Scientist: The site's most distinctive residue is a serine, where acyl carrier proteins typically carry their phosphopantetheine arm. Our target is one of these, from an unclassified Pseudomonas.

Target sequence: MDYFKSTRRNITPNSRLVEDLYIDSMSLVELVMALNESFAIELPEDEVAQWKTVRDICTSIVSCPHTMS

Starting nanobody: QVQLQESGGGLVQAGGSLRLSCAASEHGAIPLGTGWFRQAPGKEREFVAAISLLNGRTYYADSVKGRFTISRDNAKRTQYLQMSSLKPEDTAVYYCAAGKSVREALNPEYVDYWGQGTQVTVSS

Modelled complex:
């Protein structure tokens, strides 16, 4: 039973970037640029390359050193 | 899955130029690194050039620096290898390559996806 469905988009930490959210390489690059700007960080390519879910993105942001040069 | 299709190979005189193209289709995968390898008869496949989709950094083998330029058109999902000042030793089958990151596109053992190859022949 979908008793607690949201009336808007249902993105969860388990949402898969490609299979559920349909992100492609251009969208991913744009997302990373936006995240770097918003959080004043520089997400490492090696971490971004391993992202599968929204949780992976959140984990990378939290663990990324701020004010990267 | 990423499918890679090369084009632009052919026969050219020494000192000439060619531009190779590699079009990518993404089906459930997001490769952030792409590049080129080449293999001459009887030799191992060797790295030529690579580019990161994320930051645009380029990498070249010493043997092609100053003569080859890799670039990418993100809107067309196509990367290009502009080859200039070609030498007979540049003769090889050129393969488009892609990996999760540019680091994986630098080493043939870690490449996730290969194209079918396009022949480049430089006559003296």
């Amino acid at each position: 039973m979908d008793y607690f469905k949201s009336t808007r988009r249902n993105i969860t930490p388990n949402s898969r970037l490609v299979e559920d959210l349909y992100i492609d390489s251009m969208s991913l690059v744009e997302l990373v640029m936006a995240l770097n700007e918003s959080f004043a960080i520089e997400l490492p390519e090696d971490e971004v390359a391993q992202w599968k879910t929204v949780r992976d993105i959140c984990t990378s942001i939290v663990s990324c050193p701020h004010t990267m040069s | 899955q990423v499918q890679l299709q090369e084009s632009g190979g052919g026969l050219v005189q020494a000192g000439g130029s060619l531009r190779l193209s590699c079009a990518a289709s993404e089906h459930g995968a997001i490769p952030l690194g792409t590049g080129w390898f080449r293999q001459a008869p009887g030799k191992e496949r060797e790295f030529v050039a690579a580019i990161s989709l994320l930051n645009g950094r380029t990498y070249y083998a010493d043997s092609v620096k100053g003569r080859f330029t890799i670039s990418r058109d993100n809107a067309k999902r196509t990367q290009y290898l502009q080859m200039s000042s070609l030498k007979p030793e540049d003769t090889a089958v050129y393969y488009c390559a892609a990996g999760k990151s540019v680091r994986e596109a630098l080493n043939p053992e870690y490449v996730d996806y290969w194209g079918q190859g396009t022949q480049v022949t430089v006559s003296s």

How should I read the results?

Colleague: Structures and outcomes alike come from computer prediction, with nothing measured. Numbering is sequential along each chain, not an antibody scheme. Each mutant is compared with its parent, the best nanobody so far.

Scientist: Take I30S with L54M. What do the original residues touch?

Colleague: Ile30 in CDR1 rests on target Val18, Ile23, Asp24, Ser25 and Leu28; Leu54 in CDR2 on target Val29, Val32, Glu45 and Val48. The mutant scores far below the parent, with no reliable pose. Serine probably leaves a hydrophobic patch uncovered, though either substitution could be responsible.

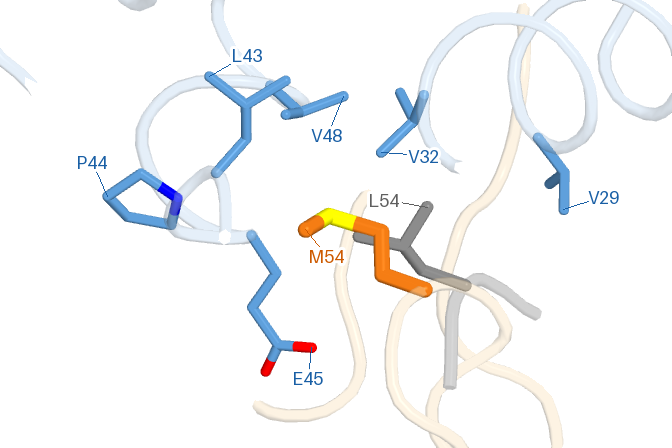
L54M near target Val29, Val32 and Val48, with the old side chain gray, the new orange and target residues blue. Only one of the repeated predictions is pictured each time, with dashes for its possible hydrogen bonds; the discussion ignores those that don't recur across predictions.

Scientist: And L32N, N55G and S101T?

Colleague: Leu32 in CDR1 covers target Leu28, Val48 and Ala49. Asn55 in CDR2 grazes target Glu45, which Ser101 in CDR3 leans on. The modelled interface deteriorates sharply, leaving placement uncertain. A polar amide on that greasy patch is one plausible cause.

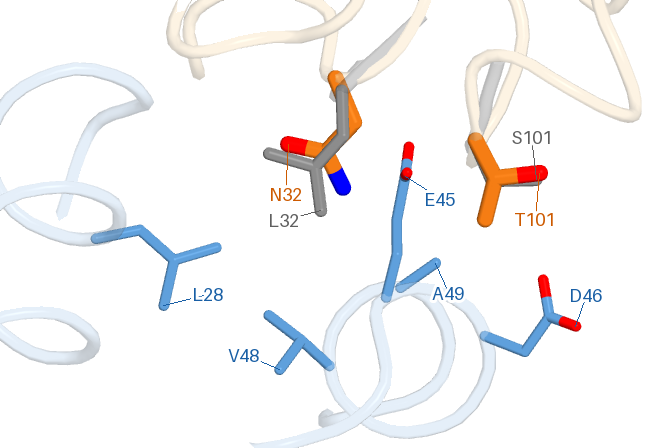
L32N and S101T, overlaid on the parent's pose, near target Leu28, Glu45 and Val48.

Scientist: What about P31T, in CDR1?

Colleague: Pro31 only brushes target Ser25. This mutant greatly outperforms in silico and becomes the parent. Thr31 hydrogen-bonds to Ser25 through its backbone, plausibly using the amide hydrogen that proline lacks. Framework Asn74 also settles against target Met26, while binder Ile30 and Arg77 lose some packing.

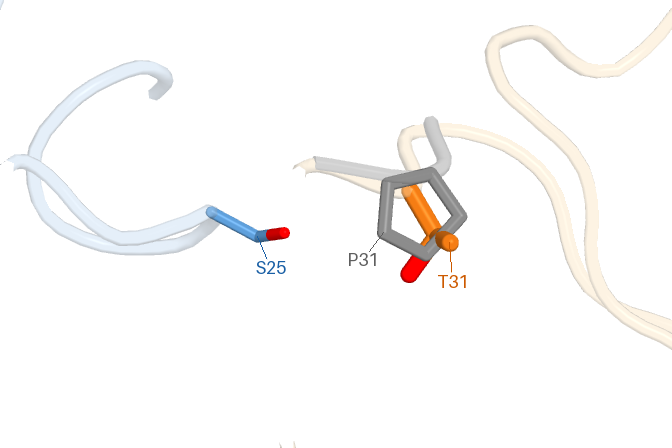
P31T beside target Ser25.

Scientist: E26P with S52Y?

Colleague: Glu26 in CDR1 hydrogen-bonds to target Ser25, backbone included, and Ser52 in CDR2 to target Glu45. The pair scores far below the parent, without a dependable pose. Proline cannot replace glutamate's bonds, and tyrosine may be too bulky.

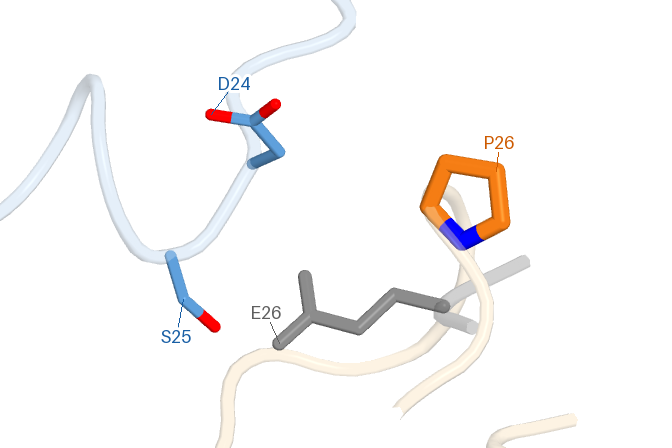
E26P, overlaid on the parent's pose, near target Asp24 and Ser25.

Scientist: Suppose we combine E26N, G28F and V102N.

Colleague: Besides Glu26's bonds, that involves Gly28 in CDR1, skimming target Val18, and Val102 in CDR3, whose packing and backbone hydrogen bond hold target Glu45. The mutant underperforms badly in silico. Asn26 keeps a bond to Ser25 but not its backbone, Phe28 adds no packing, and Asn102 hardly reaches Glu45. Weakening both ends of the site probably adds up.

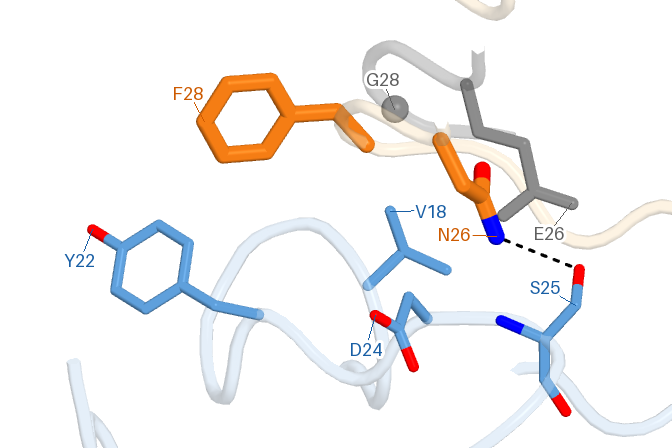
E26N and G28F near target Val18, Tyr22, Asp24 and Ser25.

Scientist: How does L53I fare?

Colleague: Leu53 in CDR2 lightly touches target Ser25 and Val29. The mutant scores level with the parent, which stays. Ile53 packs against Val29 and binder Leu32 reaches target Glu45, but binder Leu54 leaves target Val48, seemingly an even trade.

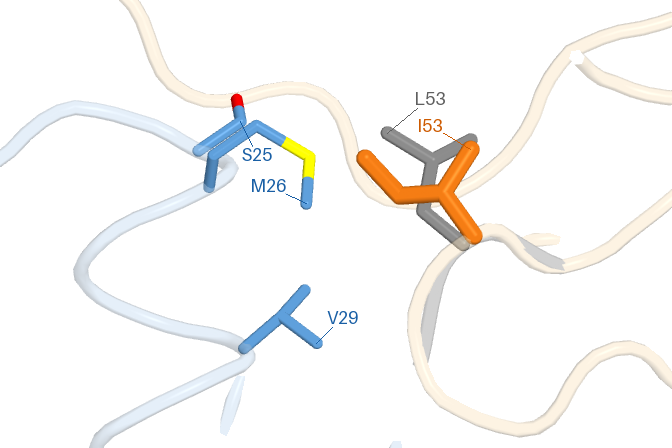
L53I near target Ser25, Met26 and Val29.

Scientist: Now I30N, S52Q and R103H.

Colleague: Ile30 covers the patch around target Val18 and Leu28, Ser52 bonds to target Glu45, and Arg103 in CDR3 forms a salt bridge with target Asp46. The modelled interface deteriorates severely, and no convincing pose emerges. Lost hydrophobic cover, added bulk and lost charge could each contribute.

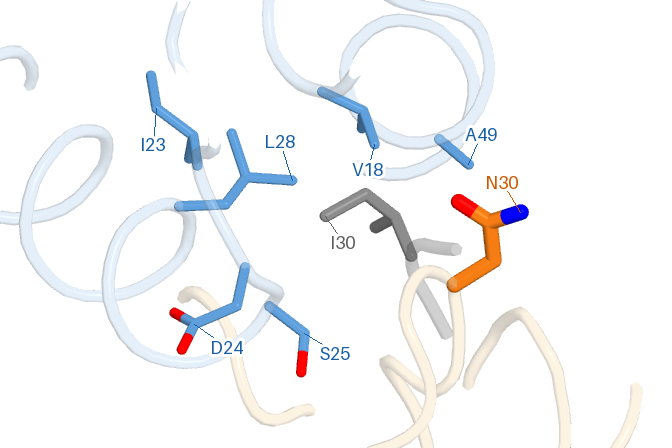
I30N near target Val18, Ile23 and Leu28.

Scientist: L53M together with L54Y?

Colleague: Leu53 is at the margin, while Leu54 sits among the target's valines. This one scores below the parent. Met53 lies against target Ser25 and Met26. Tyr54 bonds to target Leu43's backbone but gives up Val29, and binder Leu32 loses target Leu28 and Val48. The new contacts apparently cannot repay that packing.

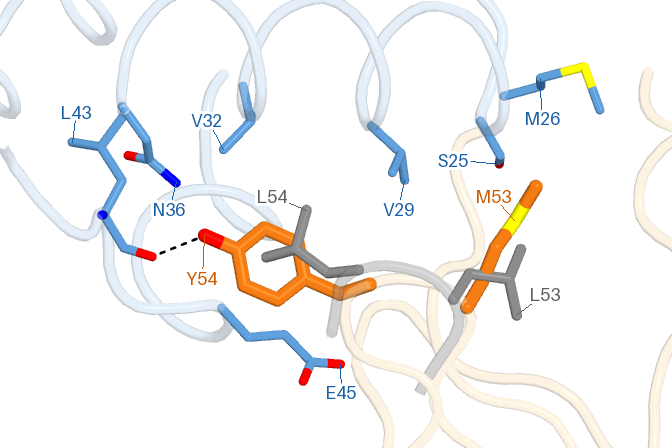
L53M and L54Y near target Met26, Val29, Val32 and Leu43.

Scientist: What happens with L32G and L53Y?

Colleague: Leu32 spans target Leu28, Val48 and Ala49; Leu53 grazes target Ser25 and Val29. The mutant falls far below the parent and cannot be placed reliably. Glycine presumably leaves a hydrophobic gap, though the tyrosine may also interfere.

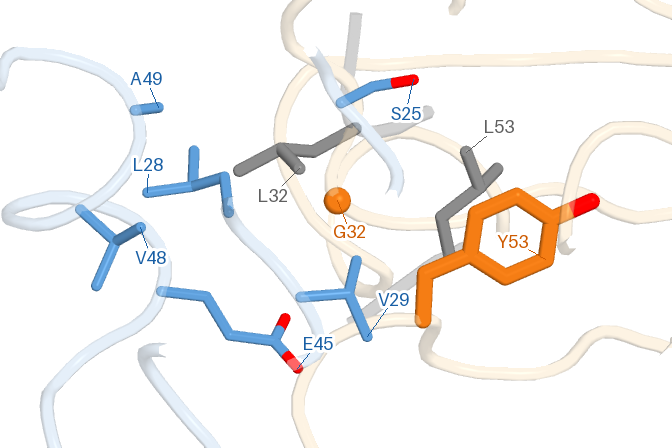
L32G and L53Y near target Leu28, Val29 and Val48.

Scientist: And N55D alone?

Colleague: Asn55 just reaches target Glu45. The modelled interface is essentially unchanged, so the parent stays. Asp55 puts a negative charge near that glutamate, perhaps tolerated because the position is peripheral.

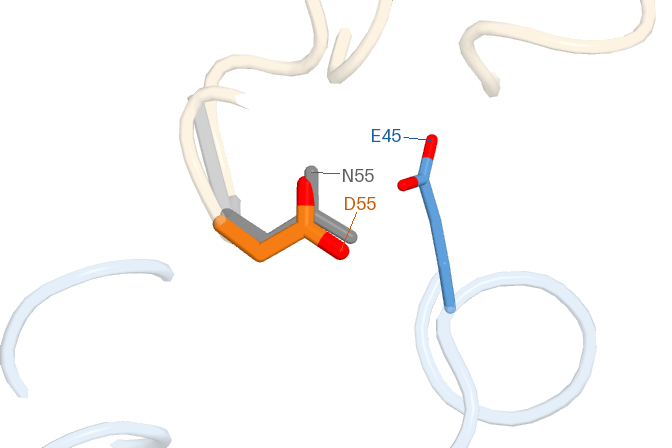
N55D beside target Glu45.

Scientist: G28A?

Colleague: Gly28 makes glancing contact with target Val18. The mutant underperforms in silico. Alanine touches no more, while binder Glu26 loses its bonds to target Ser25 and binder Leu32 leaves target Leu28. The loop may need glycine's backbone freedom to position those residues.

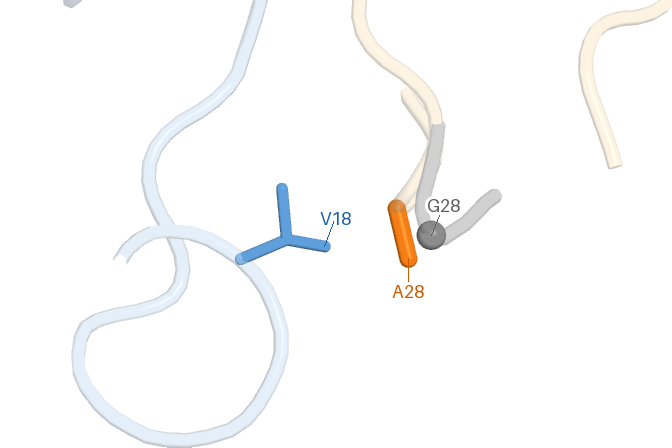
G28A beside target Val18.

Scientist: What about L53I with Y110D?

Colleague: Leu53 brushes target Ser25 and Val29, and Tyr110 in CDR3 has no lasting target contact. The modelled interface improves, making this the parent. Ile53 again packs against Val29, and binder Leu32 reaches target Glu45. Since L53I alone is neutral, Y110D or the combination seems responsible, but Asp110 makes no steady contact to explain it.

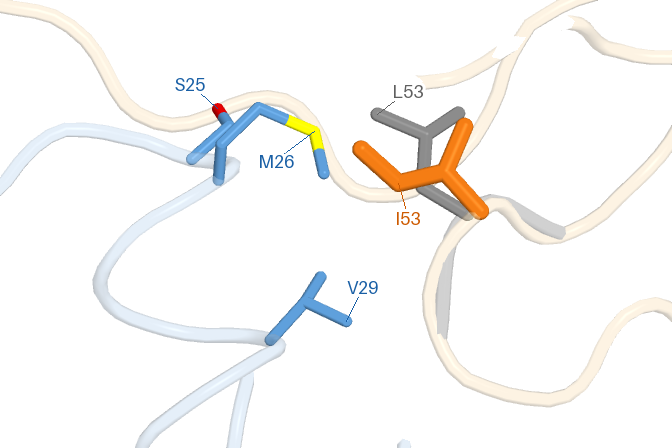
L53I near target Ser25, Met26 and Val29.

Scientist: Then T34V, S101G and N107R?

Colleague: Ser101 leans on target Glu45; Thr34 in CDR1 and Asn107 in CDR3 have no persistent target contacts. The mutant scores above the parent and replaces it. Gly101 skims target Glu45 and Ala49, while Val34 and Arg107 stay clear. Binder Ile30 regains target Ser25, Leu32 leaves Glu45, and Ser52 trades its Glu45 bond for packing. The loops may settle differently, but no single substitution can be credited.

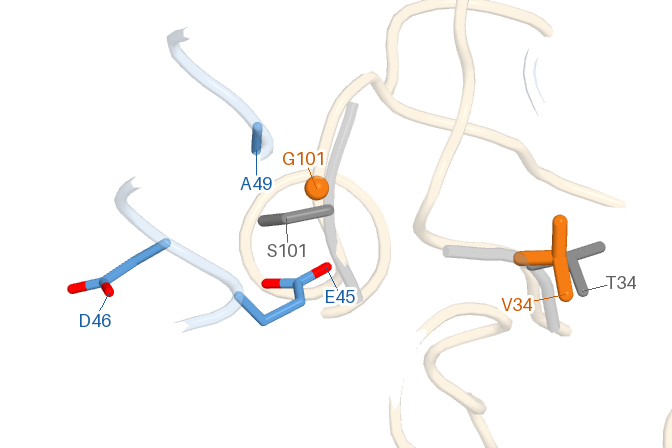
S101G and T34V with target Glu45, Asp46 and Ala49.

Scientist: How about I53A?

Colleague: Ile53 now rests on target Met26 and Val29. With alanine, the mutant underperforms heavily in silico and has no trustworthy pose. A methyl group is probably too small to fill the space that leucine or isoleucine occupies.

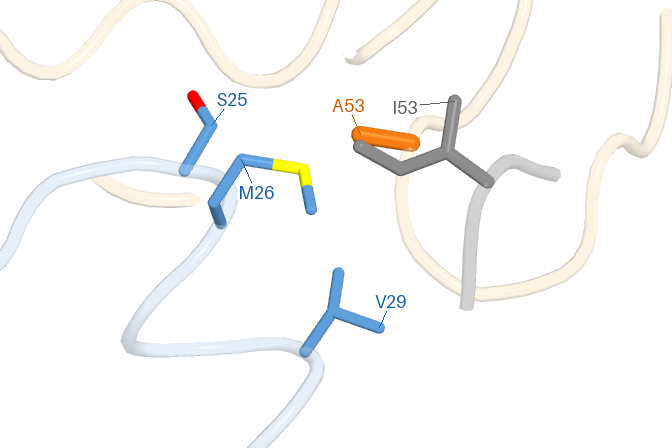
I53A near target Ser25, Met26 and Val29.

Scientist: And S52K?

Colleague: Ser52 sits against target Glu45. The modelled interface deteriorates greatly. Despite its opposite charge, Lys52 scarcely meets Glu45. Binder Asn55 gains a bond there, but Val102 loses its hold on that glutamate and Ile53 leaves target Val29. The long side chain likely pushes its neighbours out of place.

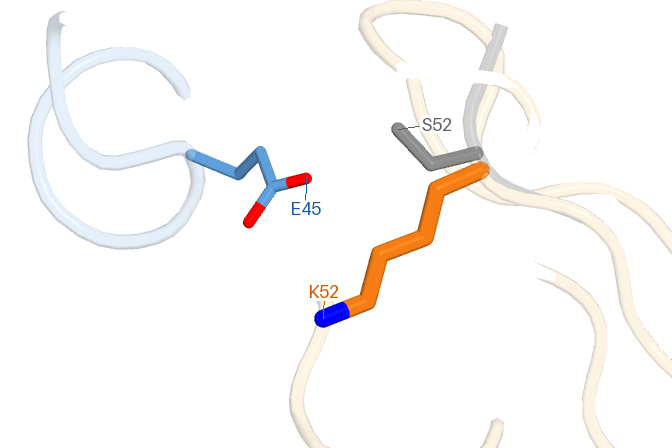
S52K beside target Glu45.

Scientist: N55R with V102Y?

Colleague: Asn55 grazes target Glu45, and Val102 holds it by packing and a backbone bond. The result scores far below the parent. Arg55 gains a salt bridge to target Glu42 and a bond to target Leu43's backbone. However, Tyr102 keeps only the packing, and binder Leu32 loses target Val48 and Ala49. Gains at the rim seem unable to offset central losses.

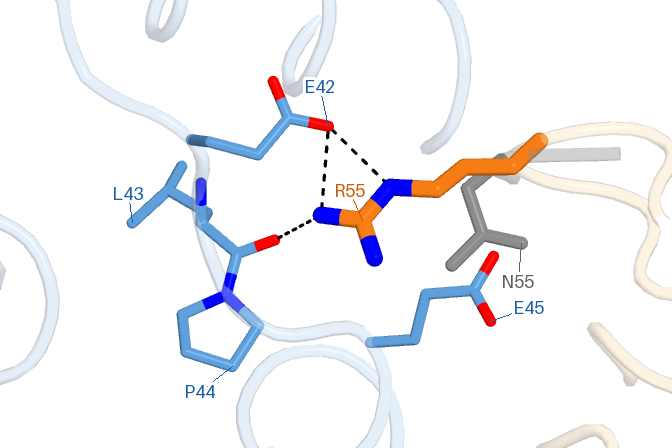
N55R near target Glu42, Leu43 and Glu45.

Scientist: What does L54Y do by itself?

Colleague: Leu54 contacts target Val29, Val32, Glu45 and Val48. The mutant underperforms in silico. Tyr54 reaches target Pro44 and bonds to Leu43's backbone, but again abandons Val29, while binder Leu32 loses target Leu28 and Val48. That repeat suggests the ring itself disturbs the hydrophobic packing.

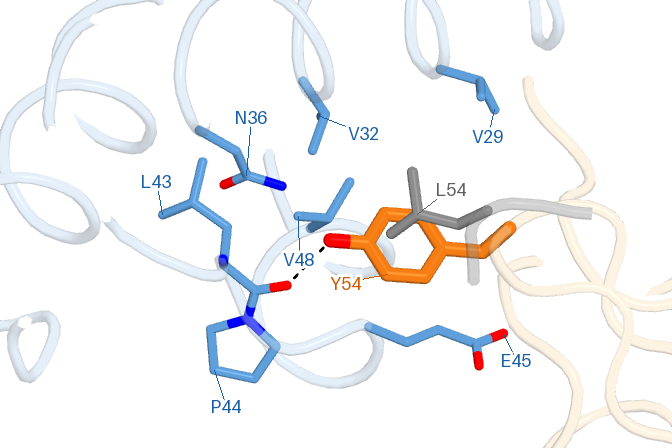
L54Y near target Val29, Val32, Leu43 and Val48.

Scientist: And S52F?

Colleague: Ser52 tucks against target Glu45. This mutant scores far below the parent. Phe52 still packs there and binder Asn55 gains a bond, but Val102 loses its backbone bond to Glu45, Leu32 leaves target Val48, and Ile30 leaves target Ser25. Crowding would fit every larger residue tried here.

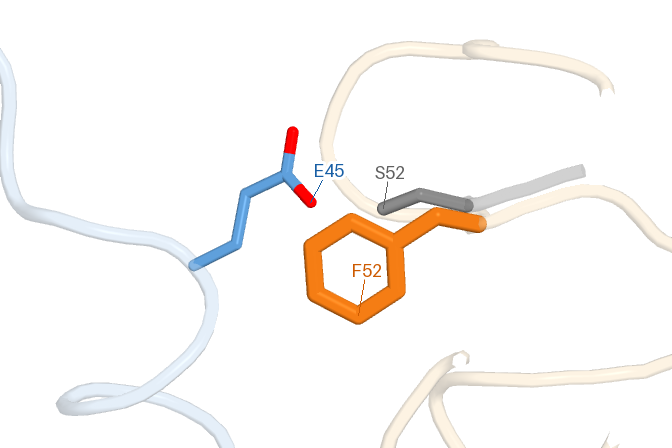
S52F beside target Glu45.

Scientist: Which design comes out best?

Colleague: The one carrying P31T, T34V, L53I, S101G, N107R and Y110D. It scores far above the start, with a confidently predicted interface.

Final sequence: QVQLQESGGGLVQAGGSLRLSCAASEHGAITLGVGWFRQAPGKEREFVAAISILNGRTYYADSVKGRFTISRDNAKRTQYLQMSSLKPEDTAVYYCAAGKGVREALRPEDVDYWGQGTQVTVSS

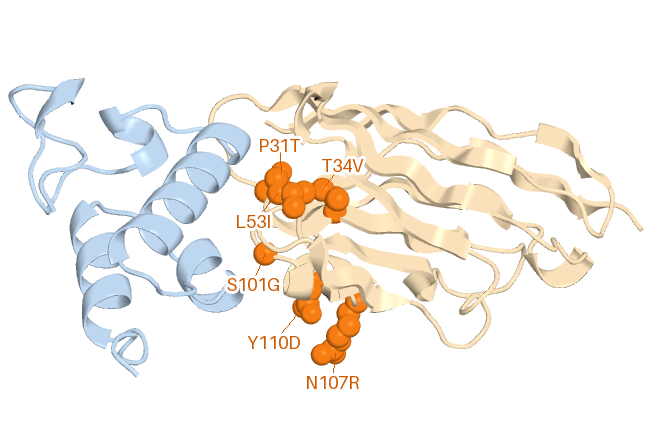
The final complex, target pale blue and binder pale orange, with side chains that differ from the start as orange spheres.

Scientist: So what does this target want from a binder?

Colleague: The predictions favor aliphatic side chains over its hydrophobic face: binder Ile30 on target Val18 and Leu28, Leu32 on Leu28, Val48 and Ala49, Ile53 on Met26 and Val29, and Leu54 among the valines. The evidence for positions 30 and 32 comes only from combined substitutions.

Polar anchors flank that face. Target Ser25 takes hydrogen bonds from binder Glu26 and the Thr31 backbone, and target Glu45 from the Val102 backbone. Binder Arg77 pairs with target Asp24, and binder Lys100 bonds to target Gln50.

In the binder, the predictions favor glycine at 28 and a small residue at 52. They disfavor proline at 31, alanine at 53, tyrosine at 54, and new contacts at the rim that cost the central packing.